Engineer: An arginine on a target helix meets side chains from three of this minibinder's helices. The target is a clostridial AAA domain-containing protein, and the binder has 85 residues.

Target sequence: MKKNLKIAVVGNCAAGKTTLVKGLNERGYLKAYNVPQEHSVVKKLWQRYNPDILIYLQCSLEVAKRRRPTISWGEERLIQQRSKLEDAFLNKDIFIDTDNLSIEEVLEIAIKGIERIDKNDNS

Starting binder: PSPEERAEAAREIALMAIELLKLREDDEDYDAMMAFYRLFFSEEELAELIRMAREKQERGEPFTPEEIAIMEEIGVRSQERAAQQ

Predicted structure:
């Protein structure tokens, strides 16, 4: 059951996408993938995977810079990323603002959301 | 697919080729982004897309009709692979 769910994870740079996908894979969600929507002018890139569940992660610029001290860009680029993410934001199934959450908390919230949606689809 | 669907697929592939050229191996997201692209493109197709994007950038001109035809074929195959996911 977990192995067959297709999960797309999108979000702005440094929001925690790679870490969440790794955690989901370790928990048996082997079809969870980081979709590089924030870097793409293809507005519906995430749709090419045809996911069962779309997870949208978000963080502020300040948190992004704390997580990735090498970031040299500012608010203007974050706005550009969020513009590229607009379609995914409108279609997300699970939203997580990661600003004040640990890696473990983000994973727990994601899994609870996945289980809720999966249970509803089986109803 | 219709001629319009093939043209749209080619436009998306051309955009992805340009984006692929911009990816750097030292980007923290590189491995995850490439894992996603490998769902839809073979290693040979990825190399071809990057090569065409690099050549386009170097000459400073639009993609040629021959390059666009290659991108249509890559686009159709990528849609078939997406349907198999």
């Amino acid at each position: 059951m977990k192995k067959n769910l297709k999960i797309a994870v999108v979000g702005n740079c440094a929001a925690g996408k790679t870490t969440l996908v790794k955690g989901l894979n370790e928990r048996g969600y082997l079809k969870a993938y980081n979709v590089p929507q924030e870097h793409s002018v293809v507005k519906k890139l995430w749709q090419r995977y045809n996911p069962d569940i779309l997870i949208y992660l978000q963080c502020s610029l300040e948190v992004a810079k704390r997580r990735r001290p090498t970031i040299s860009w500012g608010e203007e680029r974050l706005i550009q990323q969020r513009s590229k993410l607009e379609d995914a934001f409108l279609n997300k199934d699970i939203f997580i603002d990661t600003d004040n959450l640990s890696i473990e908390e983000v994973l727990e919230i994601a899994i609870k959301g996945i289980e809720r949606i999966d249970k509803n689809d089986n109803s | 697919p219709s001629p319009e669907e093939r043209a749209e697929a080619a436009r998306e592939i051309a955009l992805m080729a340009i984006e692929l050229l911009k990816l750097r191996e030292d980007d923290e997201d590189y491995d995850a982004m490439m894992a996603f692209y490998r769902l839809f493109f073979s290693e040979e197709e990825l190399a071809e897309l990057i090569r065409m994007a690099r050549e386009k950038q170097e000459r400073g001109e639009p993609f040629t009709p021959e390059e666009i035809a290659i991108m249509e074929e890559i686009g159709v195959r990528s849609q078939e692979r997406a349907a198999q996911q």

How do they fit together?

Analyst: Every structure here is computed, and every outcome comes from comparing predicted interfaces, with nothing measured. That arginine is the target's R48, contacted by binder E12, M16, F40 and S78. The binder's first helix runs past target S40, V41 and V42, the following loop reaches target T18 and R68, and the second helix covers a largely hydrophobic patch including target Y33, V35, P36, L45 and Y49.

Engineer: What does the first trial, D27->P + F40->K in the binder, do?

Analyst: It scores far below the start, our initial baseline. Loop residue D27 has no stable contact, while F40, on helix 2, rests against target R48 and Y49. Lysine may be repelled by that arginine, but the variant cannot be placed reliably, and either mutation could be responsible.

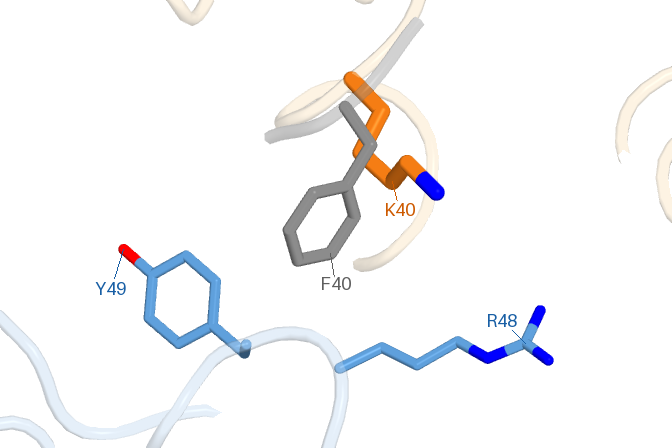
F40->K beside target R48 and Y49, with the old side chain gray, the new one orange and target residues blue. Throughout, dashed lines are the polar contacts of just the one model drawn; the description keeps to bonds found in a majority of the models.

Engineer: And L15->F + F40->R?

Analyst: Predicted affinity drops sharply, with no dependable binding arrangement. L15, on helix 1, normally lies against target V41 and V42. Phenylalanine might crowd them, and position 40 again brings positive charge toward target R48.

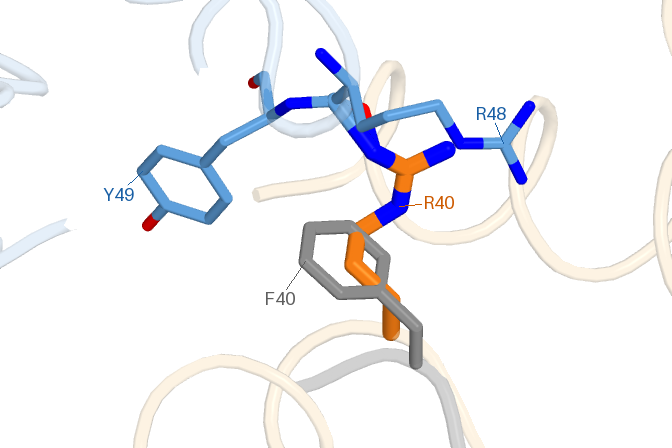
F40->R with target R48 and Y49.

Engineer: What about M16->W on helix 1?

Analyst: It scores level with the baseline and is not kept. Tryptophan retains methionine's contacts with target V42 and R48 and also reaches target L45, so there seems to be room for bulk but little reward.

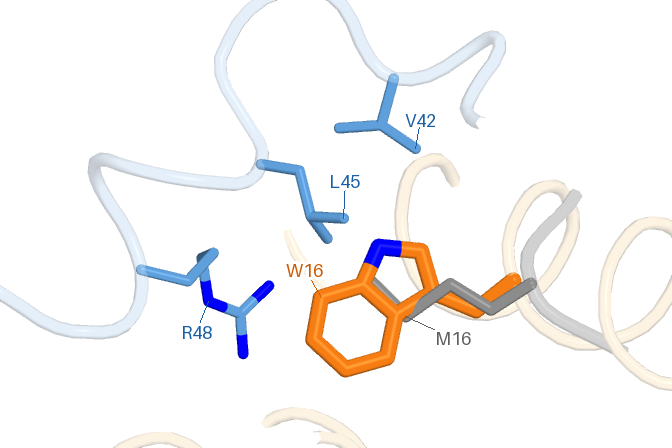
M16->W among target V42, L45 and R48.

Engineer: How does E12->L + F36->H fare?

Analyst: It is expected to reduce affinity greatly, and its position on the target is uncertain. Leucine cannot form E12's salt bridge to target R48. Histidine puts a polar ring on helix 2 where F36 meets target V35, P36, L45 and Y49. Both could hurt.

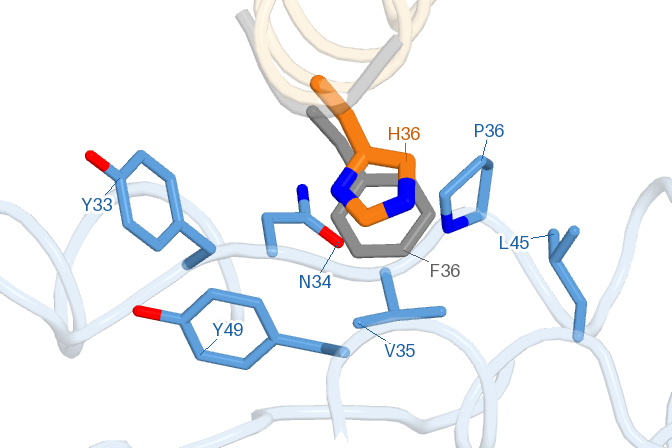
F36->H laid onto the earlier design's pose, near target V35, P36, L45 and Y49.

Engineer: E19->K + F36->I?

Analyst: The pair scores far below the baseline, without a trustworthy complex. E19, on helix 1, hydrogen bonds to target S40 and the backbone of target V41. Lysine cannot accept such bonds, and isoleucine probably fills the phenyl ring's space poorly.

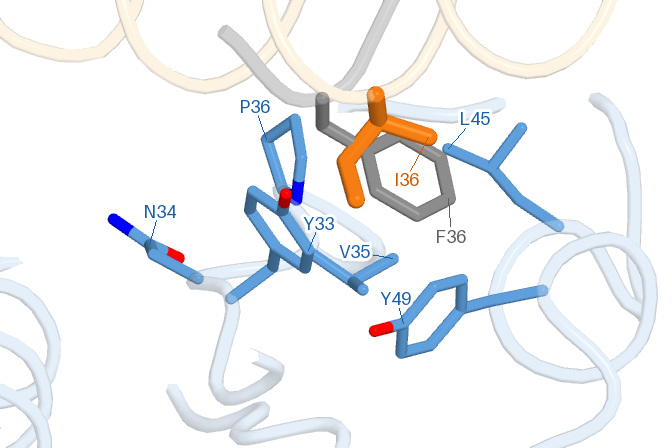
F36->I with target V35, P36, L45 and Y49.

Engineer: What happens with E28->P in the loop?

Analyst: It scores far above the baseline and replaces it. Proline still touches target R68 but gives up glutamate's salt bridge to it. Binder A32 gains contact with target T18, while F36 loses target Y49. Those contacts hardly explain the gain; proline may stiffen the loop in a useful shape.

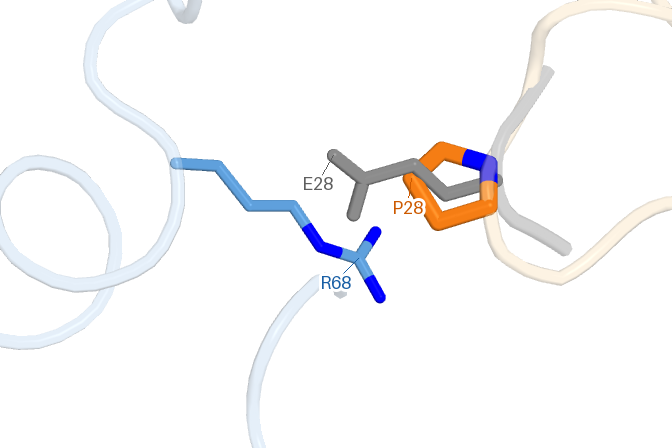
E28->P beside target R68.

Engineer: With P28 in place, what does M16->I + M33->H do?

Analyst: It is expected to enhance affinity greatly, and both mutations carry forward. On helix 2, H33 keeps methionine's contact with target P36 and adds packing and a hydrogen bond with target N34. Position 16 goes from resting on target R48 to grazing it and target V42 and L45. Binder F36 gains target Y33, and A32 eases off target N34. The hydrogen bond is a plausible cause, but neither mutation is tested alone.

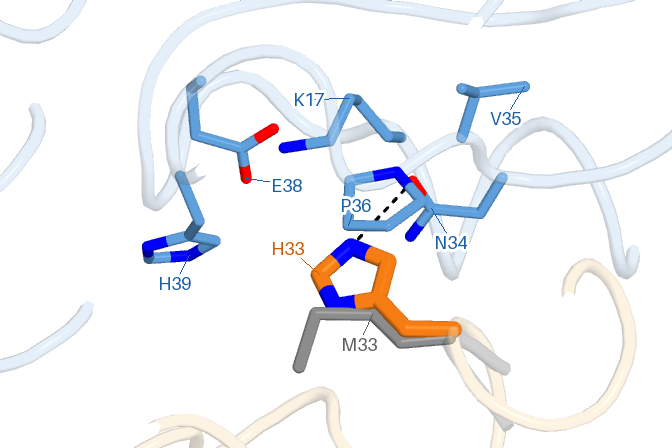
M33->H near target N34, P36 and H39.

Engineer: Next, I13->L + F36->M?

Analyst: That falls far below the new baseline, with no reliable placement. I13, on helix 1, only brushes target R48, whereas F36 now sits against target Y33, V35, P36 and L45. Trading that flat ring for a flexible chain is the likelier cause, though unproven.

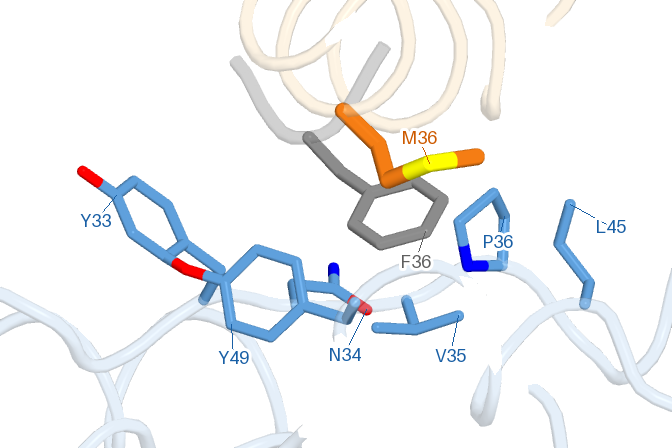
F36->M among target Y33, V35, P36 and L45.

Engineer: And S78->D on helix 4?

Analyst: It scores below the baseline. Serine's hydrogen bond to target R48 becomes a salt bridge, but binder E19 loses its bond to the target's V41 backbone, and F36 loses target Y33. The charge pair may come at the expense of the wider fit.

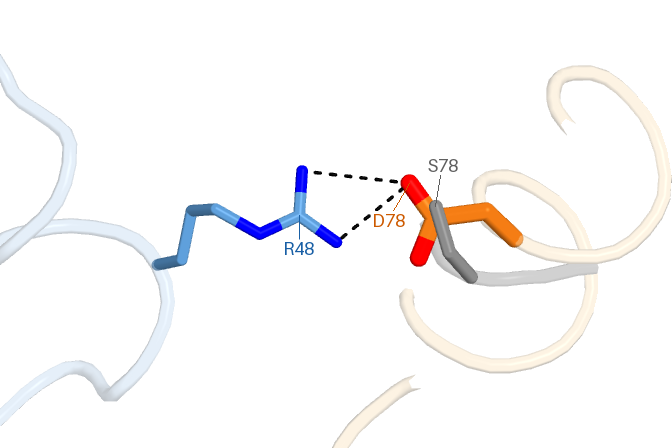
S78->D next to target R48.

Engineer: What does I13->H give?

Analyst: A large reduction in predicted affinity. Histidine hydrogen bonds to target R48, which isoleucine scarcely reaches. However, binder L23, F36 and Y37 lose their contacts with target H39, Y33 and L45 respectively, and binder D29 approaches the like-charged target E38. The new bond apparently cannot repay that disruption.

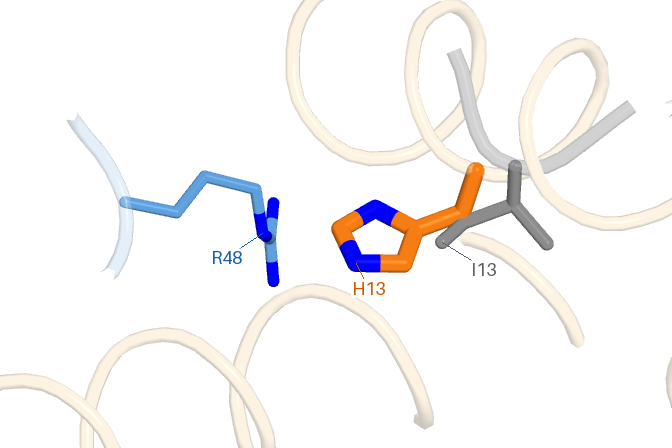
I13->H beside target R48.

Engineer: How about L23->S + A32->Y?

Analyst: Expected affinity is essentially unchanged, so the baseline stays. Serine gives up L23's packing from helix 1 onto target P36 and H39. On helix 2, where alanine skims target T18 and N34, tyrosine lies against target T18, V21 and K22. A loss and a gain may be cancelling.

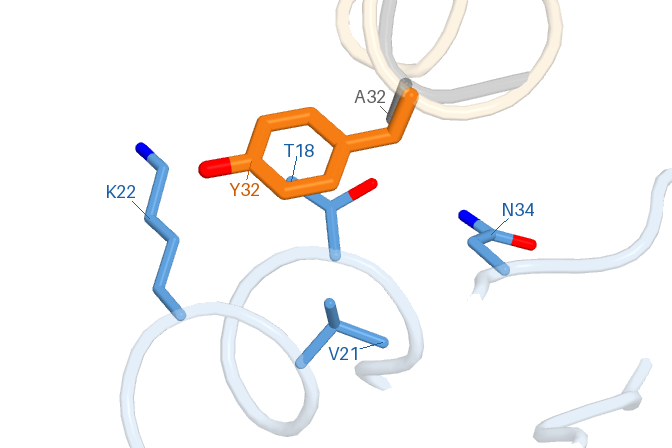
A32->Y with target T18, V21, K22 and N34.

Engineer: And F40->D alone?

Analyst: It scores far below the baseline. Aspartate forms a salt bridge with target R48 but loses the ring's contact with target Y49, and binder H33 comes away from target N34. Complementary charge seems a poor substitute for aromatic packing here.

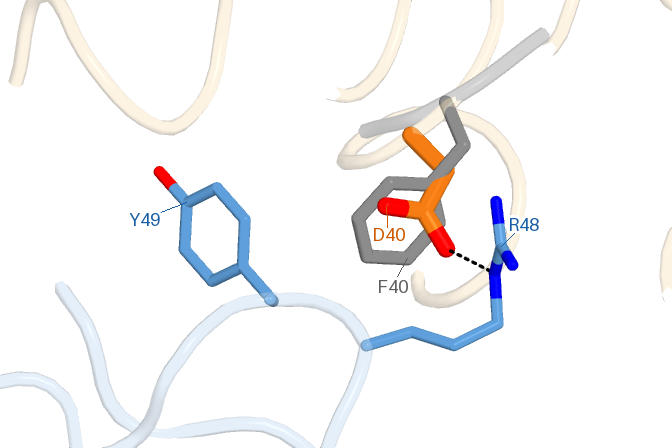
F40->D near target R48 and Y49.

Engineer: What about H33->K + S78->A?

Analyst: Together they are predicted to reduce affinity sharply. Lysine trades the hydrogen bond with target N34 for one with target H39 and a salt bridge to target E38, but sits near the positive target K17. Alanine drops serine's bond to target R48. The two effects cannot be separated.

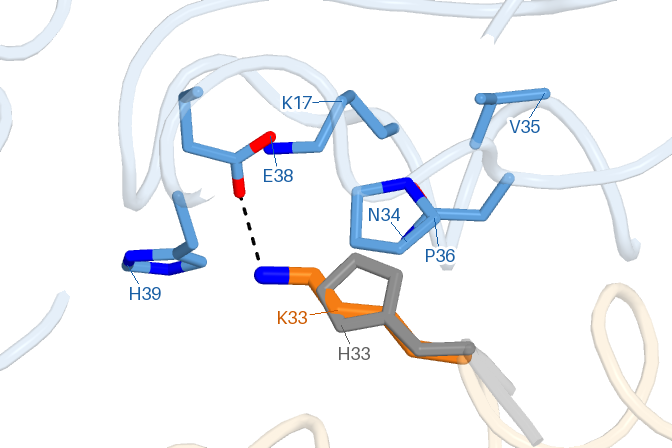
H33->K among target K17, N34, P36, E38 and H39.

Engineer: Does S78->Y change anything?

Analyst: It roughly ties the baseline and is not adopted. Tyrosine preserves the hydrogen bond to target R48 and adds packing against it, suggesting that a neutral hydroxyl suits this position on either a small or a large side chain.

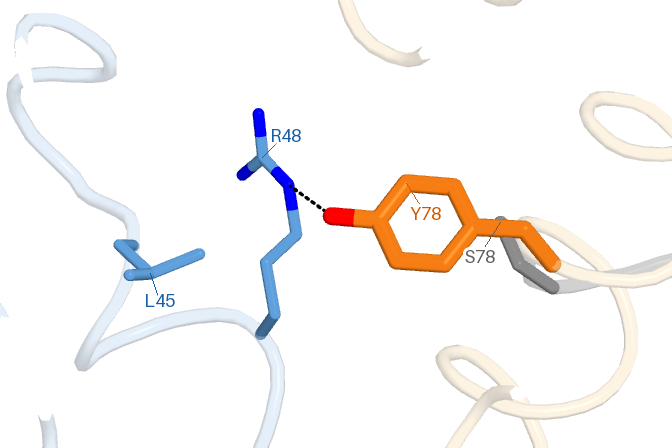
S78->Y with target L45 and R48.

Engineer: And A32->L?

Analyst: That scores far below the baseline. Leucine only grazes target T18, while binder D29 loses its hydrogen bond to that threonine and H33 loses its hold on target N34. Size alone seems an unlikely reason, since tyrosine is tolerated alongside L23->S. Leucine's branched shape may displace its neighbours.

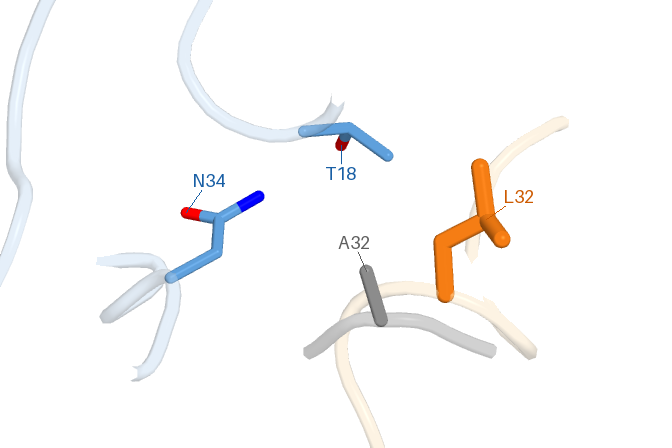
A32->L near target T18 and N34.

Engineer: How does F36->T compare?

Analyst: Modelled affinity falls steeply. Threonine hydrogen bonds to the backbone of target N34 and still touches target V35 and P36, but no longer reaches target Y33 or L45. Binder H33 also parts from target N34. This single mutation supports the idea that the patch needs the ring's full span.

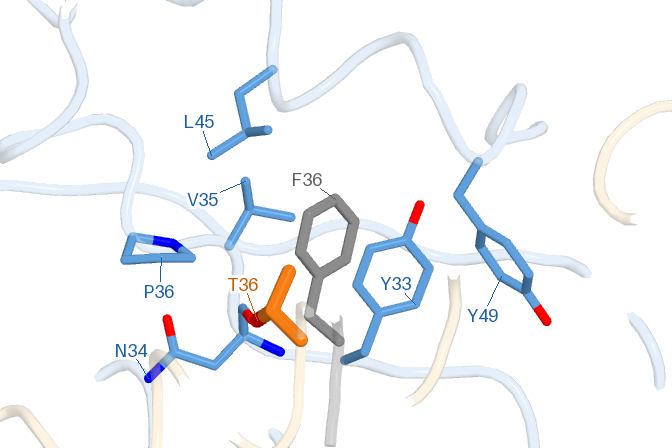
F36->T with target Y33, N34, V35, P36 and L45.

Engineer: H33->K + F40->L?

Analyst: The variant scores far below the baseline. Lysine lies against target P36 and H39, abandoning target N34, and leucine keeps target R48 but misses target Y49. Binder D29 also loses its bond to target T18. Either mutation could account for the decline.

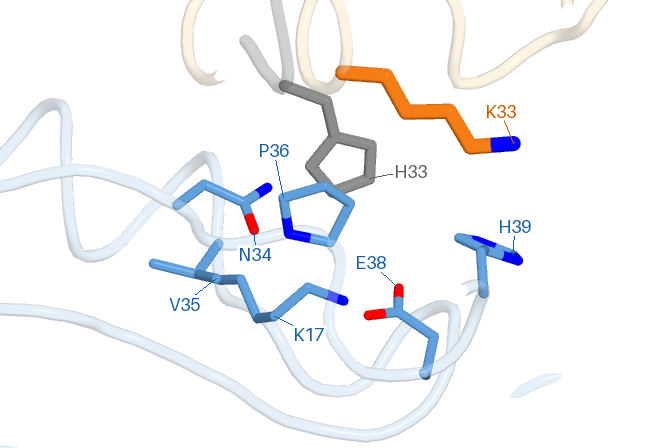
H33->K beside target N34, P36 and H39.

Engineer: What comes of A32->L + L39->I?

Analyst: Affinity is expected to be greatly reduced. On helix 2, isoleucine preserves L39's contacts with target Y33 and Y49. The hydrogen bonds to target T18 and N34 vanish just as with A32->L alone, so that mutation is probably enough to explain it.

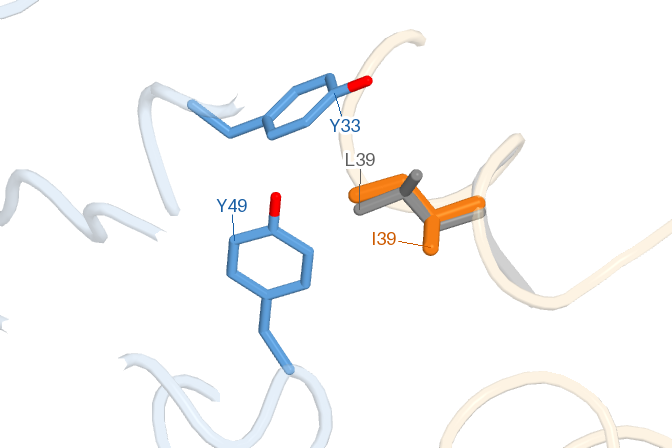
L39->I against target Y33 and Y49.

Engineer: And F36->I + F40->R?

Analyst: It scores far below the baseline, and no credible complex emerges. Both phenyl rings are gone, which presumably strips helix 2 of much of its packing across target Y33, V35, P36, L45, R48 and Y49.

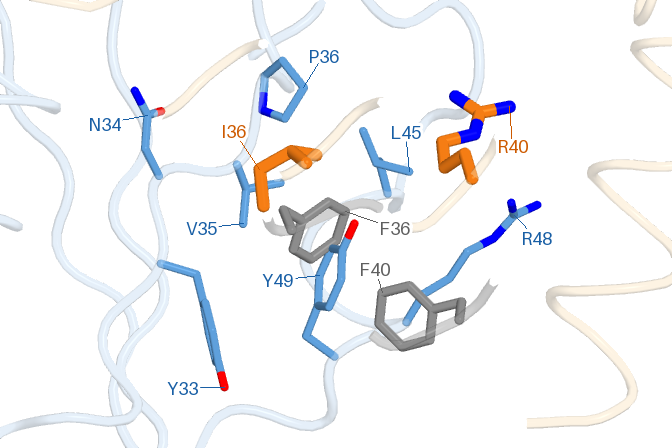
F36->I + F40->R with target Y33, V35, P36, L45, R48 and Y49.

Engineer: Which design is best overall?

Analyst: The one carrying E28->P + M16->I + M33->H, which scores far above the start and has a confidently predicted interface.

Final binder: PSPEERAEAAREIALIAIELLKLREDDPDYDAHMAFYRLFFSEEELAELIRMAREKQERGEPFTPEEIAIMEEIGVRSQERAAQQ

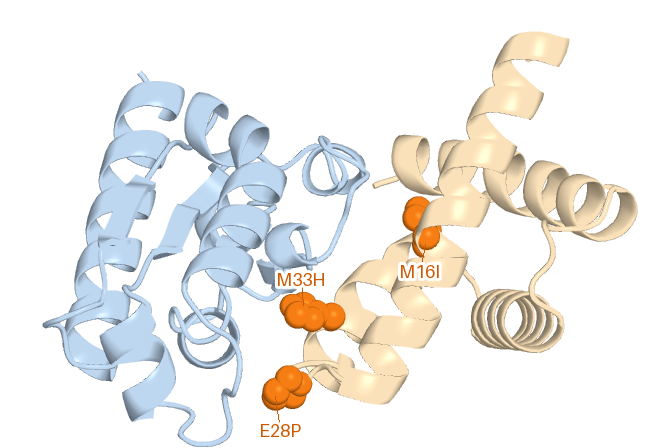
The final complex, with the target pale blue, the binder pale orange and side chains that differ from the start as orange spheres.

Engineer: So what does this target want from a binder?

Analyst: The predictions favor phenylalanine at binder positions 36 and 40, the first spanning target Y33, V35, P36 and L45, the second lying on target R48 and Y49. Every variant replacing either scores far lower. Binder L15, L23, Y37 and L39 extend the hydrophobic packing.

Around that core, they favor proline at binder position 28 and, as a pair, I16 with an H33 that hydrogen bonds to target N34. Position 78 does best with a neutral hydroxyl facing target R48. Acidic E12, E19 and D29 engage target R48, S40 and R68 respectively, though none is tested in isolation.

They argue against leucine at binder position 32, and against adding polar links to target R48 at the cost of packing elsewhere: H13, D40 and D78 each make one, and each reduces predicted affinity.